Engineer: The target is a cytoplasmic protein from Thermodesulfobacteriota. Its site combines helical surfaces with a short loop, and the binder is a nanobody, numbered sequentially along its chain.

Target sequence: MKKNRTAIFAFKGNPICFVHVLLNAIDLHEKKAEVKIILEGEATKLIAELRKSEHSLHVLYEKAKELNLIDAVCRACAMKMGVLEVAETEGFRIADDMKGHAGMAPYLAQGYEIITL

Starting nanobody: QVQLVESGGGLVQAGGSLRLSCAASGFTLSPQPNWWYRQAPGKEREWVAAIIPIGDRIWYADSVKGRFTISRDNAKNTVYLQMNSLKPEDTAVYYCNVFDMEATTDQYYYWGQGTQVTVSA

Predicted starting complex, target first:
């Protein structure tokens, strides 16, 4: 199996952008690649939106959670977007290693290729 | 303009079957994600079945696995939900939904108006 490690840092809160994050992460996972999603910036607010069963992306979001593809939520960003408590209730790891933000450096140190969306 | 029109709902006795259709116009269903959702009175809308553009994956909610089948006819631009072994708990308004992954406007997903399914004991 080819050794691929991808960390997708999702910044944009636009569902049109985020659907591509979810589909690519699920596709990579199905093809046996190692993939992680890190929620940053405005994308953190999607936690509160996509957990609702009536959102059209809900099923993709729940699948990504079931597969443990969402690796971390940025603490500072989640606080700014008002969703930190939701992220904690959902059981996400809250990352704050870069002065309260989720840093890319730990993923680079582990051999991940960084993709931002 | 995009329209999704569901049909095929009705009243059926427990154990019966119905076939729902969702015909799309102004929008091509393939290869976009297509979903069936349902909403029972006083409850939140919940997803039921999905056809996903990842290797033609099909997903079902646990409550309907083995009883419901989603399919799509690309030539007719229509998605279907075959519902077998119906239970009173399946009583709900059923909606189809599509997400436009290529939207260039702020309109990126569409709901139909729904079709009522009522399952009597």

Analyst: Every structure here is a computed model of the complex, and every binding outcome is a prediction from those models, with nothing measured. Each mutant is built on and compared with the current lead, initially the starting nanobody.

Engineer: What does P53I+I54N+F99M+Y108W do? In CDR2, binder Pro53 touches target Leu23, and binder Ile54 touches target Leu23, Ile26 and Asp27. In CDR3, binder Phe99 sits against target Pro15, Ile16, Val19 and Leu57, and binder Tyr108 against target Pro15 and Ile16.

Analyst: Predicted affinity falls sharply, and no reliable bound arrangement emerges. Two largely hydrophobic patches may be disturbed at once, so no single replacement can be blamed.

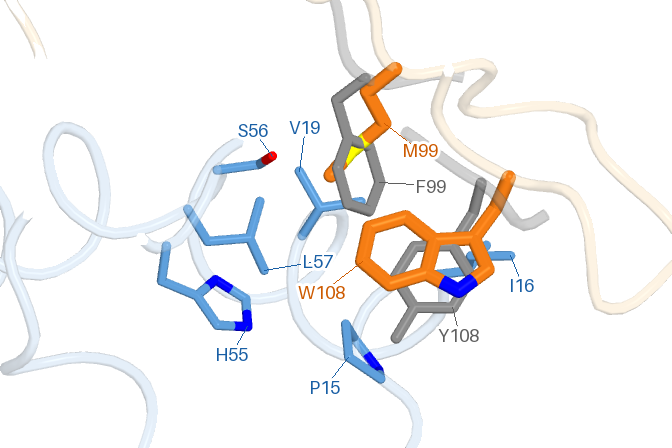
F99M+Y108W near target Pro15, Ile16, Val19 and Leu57, with old side chains gray, new ones orange and target residues blue. Throughout, dashed lines are the polar contacts of just the one model drawn; the discussion ignores those that don't recur across predictions.

Engineer: What about F99A alone, replacing the ring that meets target Pro15, Ile16, Val19 and Leu57?

Analyst: It is predicted to diminish binding greatly, leaving the binder's placement uncertain. The ring probably shields this nonpolar cluster from water, which alanine's methyl group is too small to do.

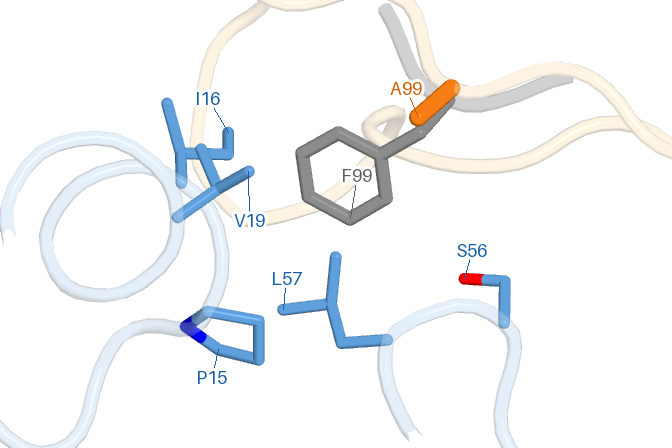
F99A, overlaid on the current lead's pose, beside target Pro15, Ile16, Val19 and Leu57.

Engineer: And N97M+F99Y? Binder Asn97 rests against target Ser56, and binder Phe99 covers that cluster.

Analyst: Predicted affinity decreases steeply, with no dependable contacts to inspect. Burying tyrosine's hydroxyl could be costly, but the methionine might also be responsible.

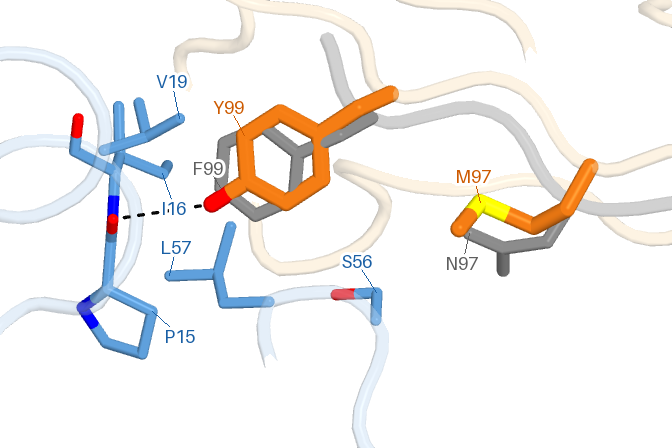
N97M+F99Y with target Pro15, Ile16, Val19, Ser56 and Leu57.

Engineer: How does P53A fare, where the binder's proline touches target Leu23?

Analyst: Predicted affinity is about unchanged, so the current lead stays. The alanine makes no lasting contact, while binder Tyr37 gains a hydrogen bond to the backbone of target Ser53. The proline's contact seems dispensable.

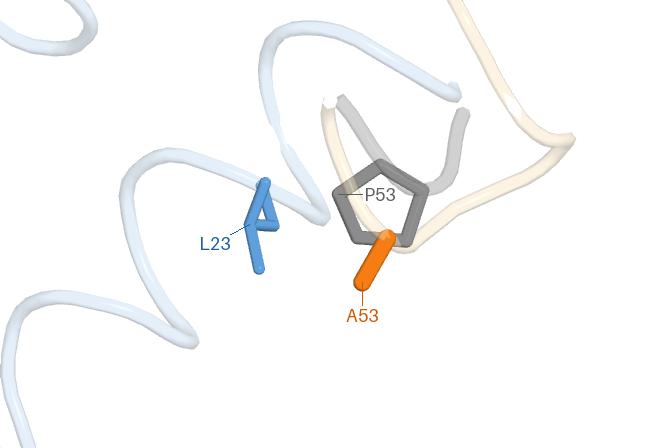
P53A beside target Leu23.

Engineer: Y108F removes the hydroxyl from the ring lying against target Pro15 and Ile16. What follows?

Analyst: Predicted affinity holds roughly steady, and the replacement is not kept. Phenylalanine touches the same residues, suggesting that the hydroxyl adds little.

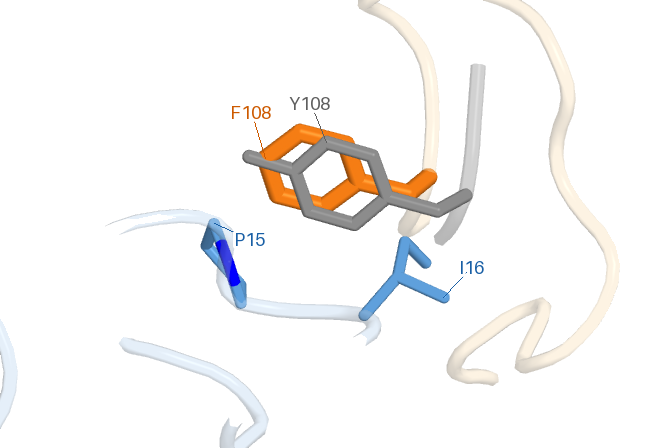
Y108F beside target Pro15 and Ile16.

Engineer: What of F99G, at the position facing the target's Pro15, Ile16, Val19 and Leu57 cluster?

Analyst: Predicted affinity falls a long way, and the complex has no trustworthy geometry. As with alanine, the cluster is probably left uncovered, and glycine may also loosen the loop.

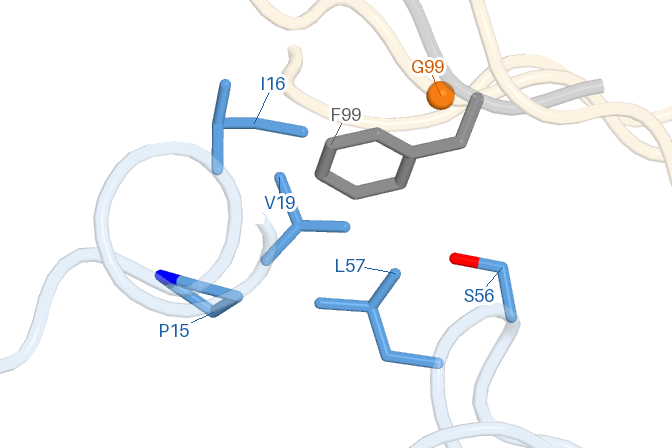
F99G with target Pro15, Ile16, Val19 and Leu57.

Engineer: Take I52L+I54L+F99L+Y108K. Binder Ile52 touches target Leu60, binder Ile54 meets target Leu23, Ile26 and Asp27, and both binder rings share target Pro15 and Ile16.

Analyst: This mutant is predicted to diminish binding, and its docking is unresolved. Leucine preserves hydrophobicity but changes shape, and lysine brings charge to a nonpolar patch. Either could contribute.

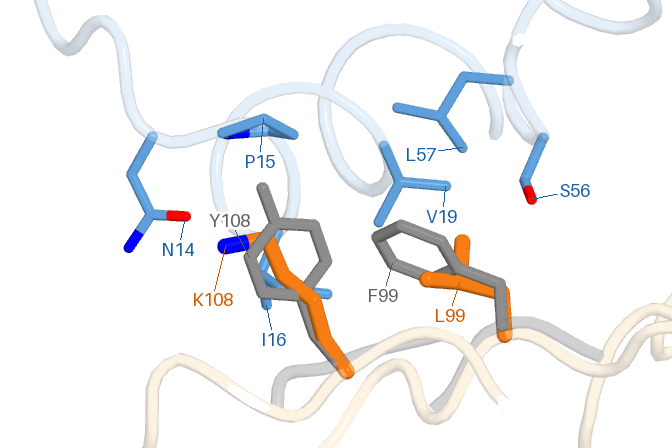
F99L+Y108K near target Asn14, Pro15, Ile16 and Val19.

Engineer: Suppose only those rings over target Pro15 and Ile16 change, in F99A+Y108T?

Analyst: There is a large decrease in predicted affinity, without a credible pose. F99A alone does similar damage, so this says little about threonine.

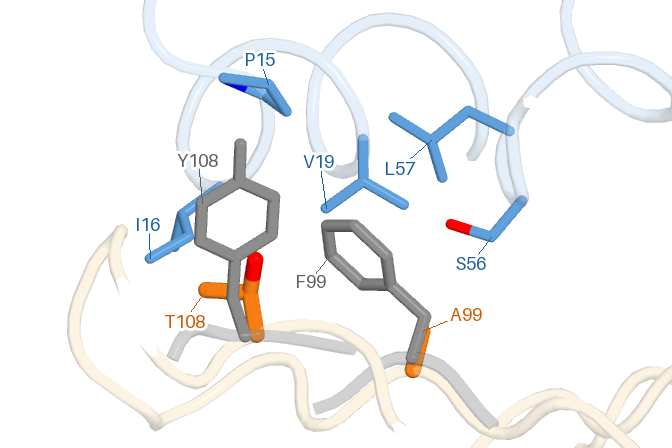
F99A+Y108T, overlaid on the current lead's pose, near target Pro15, Ile16 and Val19.

Engineer: Binder Tyr109 lies against target Ser56. What happens with Y109Q?

Analyst: Predicted affinity rises, and this mutant becomes the current lead. Binder Gln109 still touches target Ser56 and now hydrogen-bonds to its backbone and side chain. A flexible amide, able to donate and accept hydrogen bonds, probably suits this small polar residue better than a bulky ring.

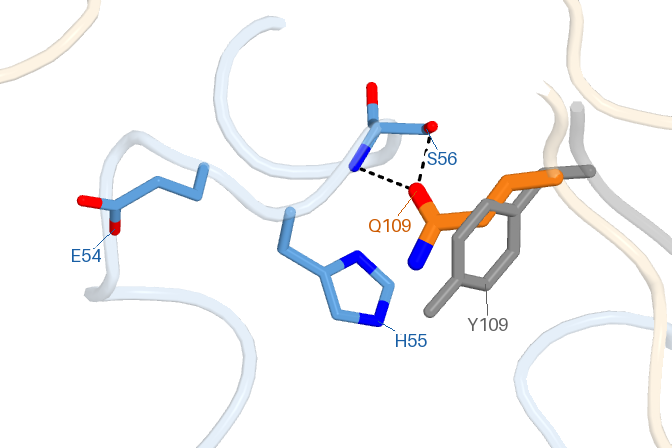
Y109Q beside target Glu54, His55 and Ser56.

Engineer: How about F99V+Y108F? Binder Phe99 now touches target Ser56 as well as the cluster, and binder Tyr108 still meets target Pro15 and Ile16.

Analyst: Predicted affinity decreases, and the new contacts cannot be assigned. Since Y108F alone is about neutral in the starting nanobody, valine's shorter reach is the likelier cause.

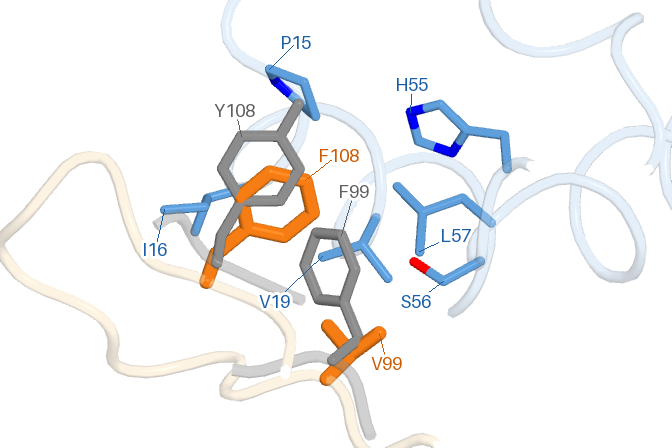
F99V+Y108F near target Pro15, Ile16, Val19 and Leu57.

Engineer: In CDR1, binder Trp35 rests on target Val59 and Leu60. What does W35Q do?

Analyst: It is predicted to boost binding and joins Y109Q in the current lead. Binder Gln35 hydrogen-bonds to the backbone of target Ser56. That bond plausibly outweighs both the lost packing and a new close approach between the negative charges of binder Glu44 and target Glu54.

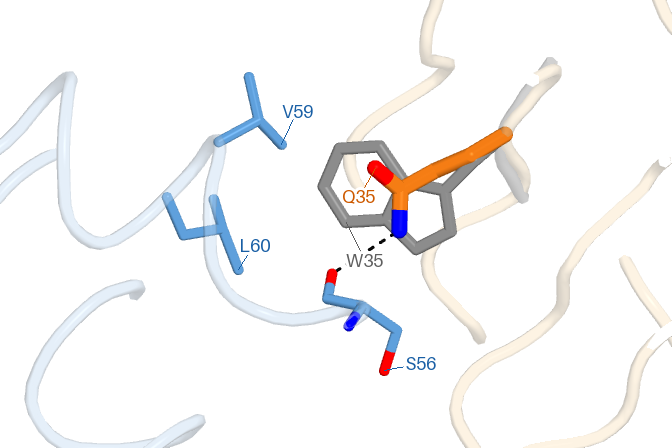
W35Q with target Ser56, Val59 and Leu60.

Engineer: Consider R57L+N97T+F99A+Y108W. Binder Arg57 forms a salt bridge with target Glu30, binder Asn97 grazes target Ser56, and the two rings cover the nonpolar cluster.

Analyst: Predicted affinity falls heavily, with no settled binding mode. F99A could explain that by itself, so the other replacements cannot be judged.

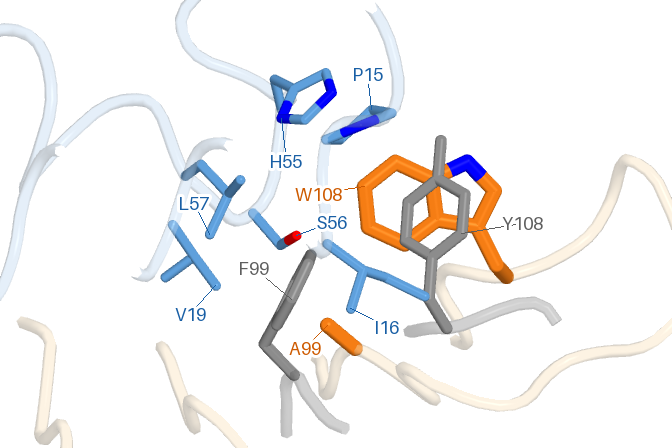
F99A+Y108W near target Pro15, Ile16, Val19 and Leu57.

Engineer: And P53I+R57L+F99I+A103I? On the target, the old residues touch Leu23, Glu30, the cluster and Ile16, respectively.

Analyst: The combination is predicted to diminish binding severely, and its orientation is unclear. Added hydrophobicity apparently cannot make up for removing the ring and the salt bridge, though the individual effects are unknown.

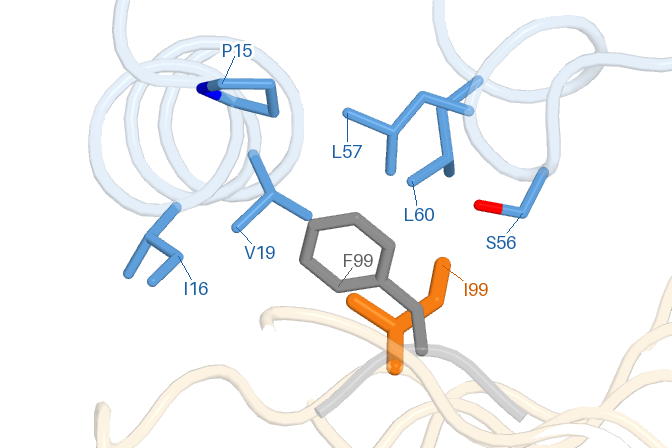
F99I with target Pro15, Ile16, Val19, Leu57 and Leu60.

Engineer: What about Q35W+I54G? Binder Gln35 bonds to the backbone of target Ser56, and binder Ile54 contacts target Leu23, Ile26 and Asp27.

Analyst: Predicted affinity decreases greatly. Binder Trp35 keeps the backbone bond and touches target Ser56, Val59 and Leu60, but binder Gly54 has no stable contact. Binder Met101 also loses target His20, while binder Arg57 gains a salt bridge to target Asp27. Undoing W35Q probably costs something, and uncovering the helix around target Leu23 may add to it.

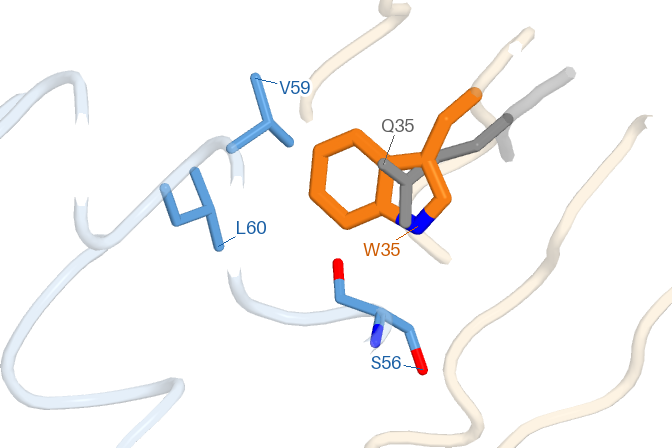
Q35W with target Ser56, Val59 and Leu60.

Engineer: How does P33I+R57W fare? Binder Pro33 has no persistent contact, and binder Arg57 pairs with target Glu30.

Analyst: Predicted affinity increases, and both replacements enter the current lead. Binder Trp57 spreads over target Leu23, Ile26, Asp27 and Glu30, hydrogen-bonding to the last. Binder Ile33 only brushes target Val19, Leu57 and Leu60. Binder Tyr37 and Asn97 gain hydrogen bonds to the target loop, while binder Pro53 loses target Leu23 and binder Ile54 loses target Ile26. Tryptophan's broad coverage is a plausible explanation, but neither replacement is tested alone.

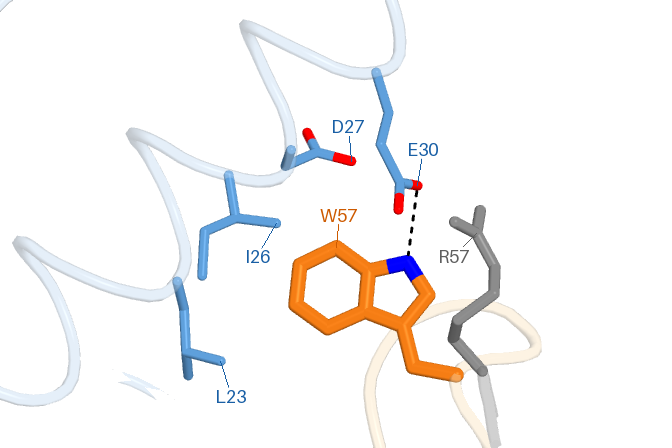
R57W beside target Leu23, Ile26, Asp27 and Glu30.

Engineer: What comes of I54R+W59Q? Binder Ile54 now touches target Leu23, and binder Trp59 lies on target Val59, Leu60 and Lys63.

Analyst: Predicted affinity falls, so the current lead stands. Binder Arg54 makes a salt bridge with target Asp27, but binder Gln59 retains only target Val59. Binder Trp57 trades target Leu23, Ile26 and Asp27 for Leu60 and Lys63. The new charge pair seemingly does not repay the lost packing.

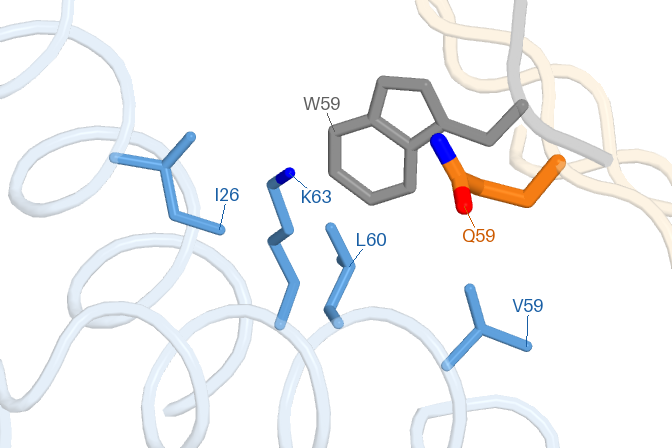
W59Q with target Ile26, Val59, Leu60 and Lys63.

Engineer: And N97Q+V98P+F99L+Y108I? Binder Asn97 hydrogen-bonds to target Ser56, which binder Val98 just reaches, and the two rings sit on the cluster.

Analyst: Predicted affinity falls sharply, and no convincing complex forms in the model. Both aromatic surfaces are gone, and proline may distort the backbone, but those effects cannot be separated.

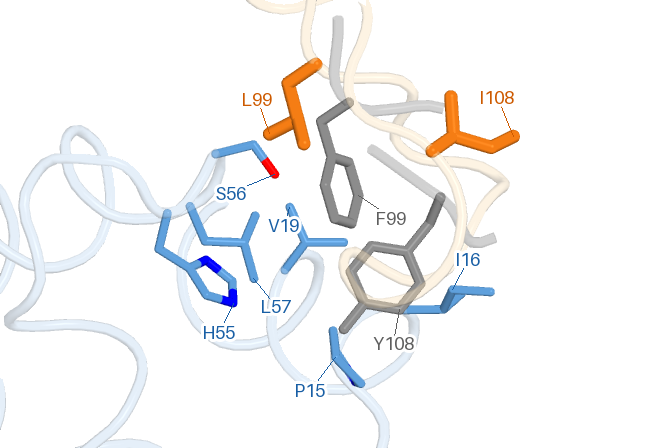
F99L+Y108I near target Pro15, Ile16, Val19 and Leu57.

Engineer: What does Y108R do alone, where the tyrosine meets target Pro15 and Ile16?

Analyst: It is predicted to diminish binding. Binder Arg108 hydrogen-bonds to target Asn14 and still touches target Ile16, but loses target Pro15. Aromatic faces stack well against proline, and that contact is probably worth more than the new bond.

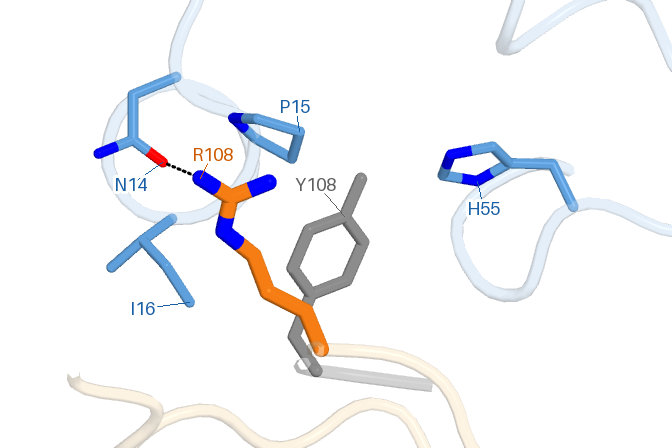
Y108R beside target Asn14, Pro15 and Ile16.

Engineer: How about I54Q+D56G+N97Q+Y108W? Binder Ile54 touches target Leu23, binder Asp56 has no regular partner, binder Asn97 bonds to target Ser56, and binder Tyr108 covers target Pro15 and Ile16.

Analyst: Predicted affinity rises, making this the current lead. Binder Gln54 keeps target Leu23, binder Gly56 has no steady partner, and binder Trp108 keeps target Pro15 and Ile16. Binder Gln97 touches target Ser56 and hydrogen-bonds to the backbone of target Glu54. That glutamate also gains packing from binder Tyr37 and a salt bridge with binder Arg45.

In exchange, those two framework residues lose hydrogen bonds to target His55 and Ser53, respectively, and binder Met101 loses target Leu23. A better fit around the target loop may explain the gain, but no one replacement can take the credit.

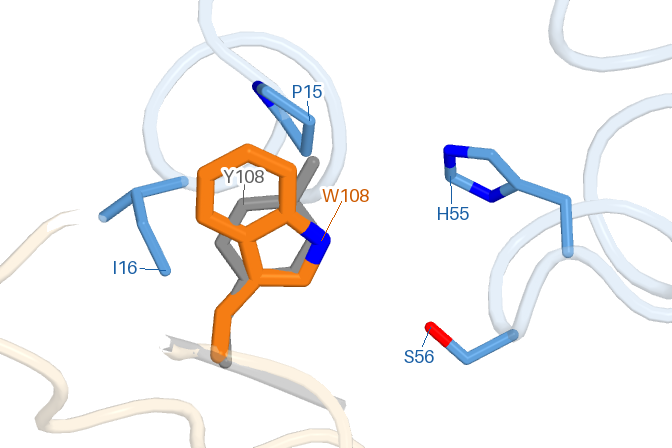
Y108W with target Pro15, Ile16, His55 and Ser56.

Engineer: Which design comes out best overall?

Analyst: That last mutant, which carries P33I+W35Q+I54Q+D56G+R57W+N97Q+Y108W+Y109Q. Predicted affinity increases greatly over the starting nanobody, and the interface is modeled with confidence.

Final nanobody: QVQLVESGGGLVQAGGSLRLSCAASGFTLSPQINQWYRQAPGKEREWVAAIIPQGGWIWYADSVKGRFTISRDNAKNTVYLQMNSLKPEDTAVYYCQVFDMEATTDQWQYWGQGTQVTVSA

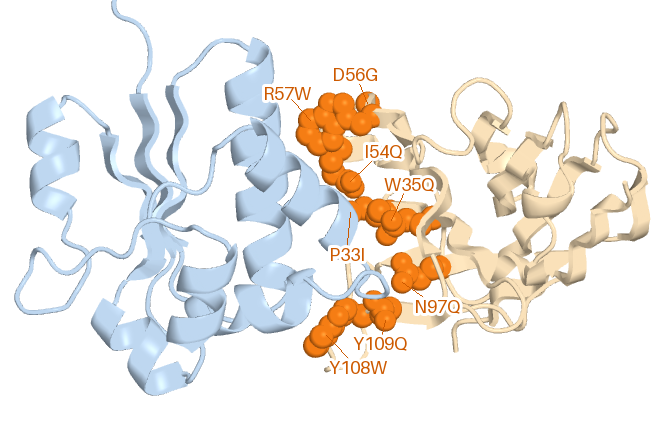
The final complex, with the target pale blue, the binder pale orange and side chains that differ from the start as orange spheres.

Engineer: So what does this target want from a binder?

Analyst: The predictions favor aromatic side chains on its helices and polar ones along its loop. Binder Phe99 appears to anchor the interface on target Pro15, Ile16, Val19 and Leu57. Beside it, binder position 108 suits a ring, whether tyrosine, phenylalanine or, in combination, tryptophan. Binder Trp57 covers the target helix from Leu23 to Glu30, and binder Trp59 covers target Val59, Leu60 and Lys63.

At the loop, glutamines at binder positions 35, 97 and 109 supply hydrogen bonds to target Ser56 or Glu54, with single replacements supporting 35 and 109. The binder's framework helps too, with Tyr37, Arg45 and Trp111 gathered around target Glu54.

Above all, the predictions argue against replacing binder Phe99, since predicted affinity falls in every mutant that does so. They also disfavor arginine at binder position 108 and, on evidence from combinations only, glycine at 54 or giving up Trp59. On the helices, they favor keeping broad nonpolar coverage over trading it for an isolated hydrogen bond or salt bridge.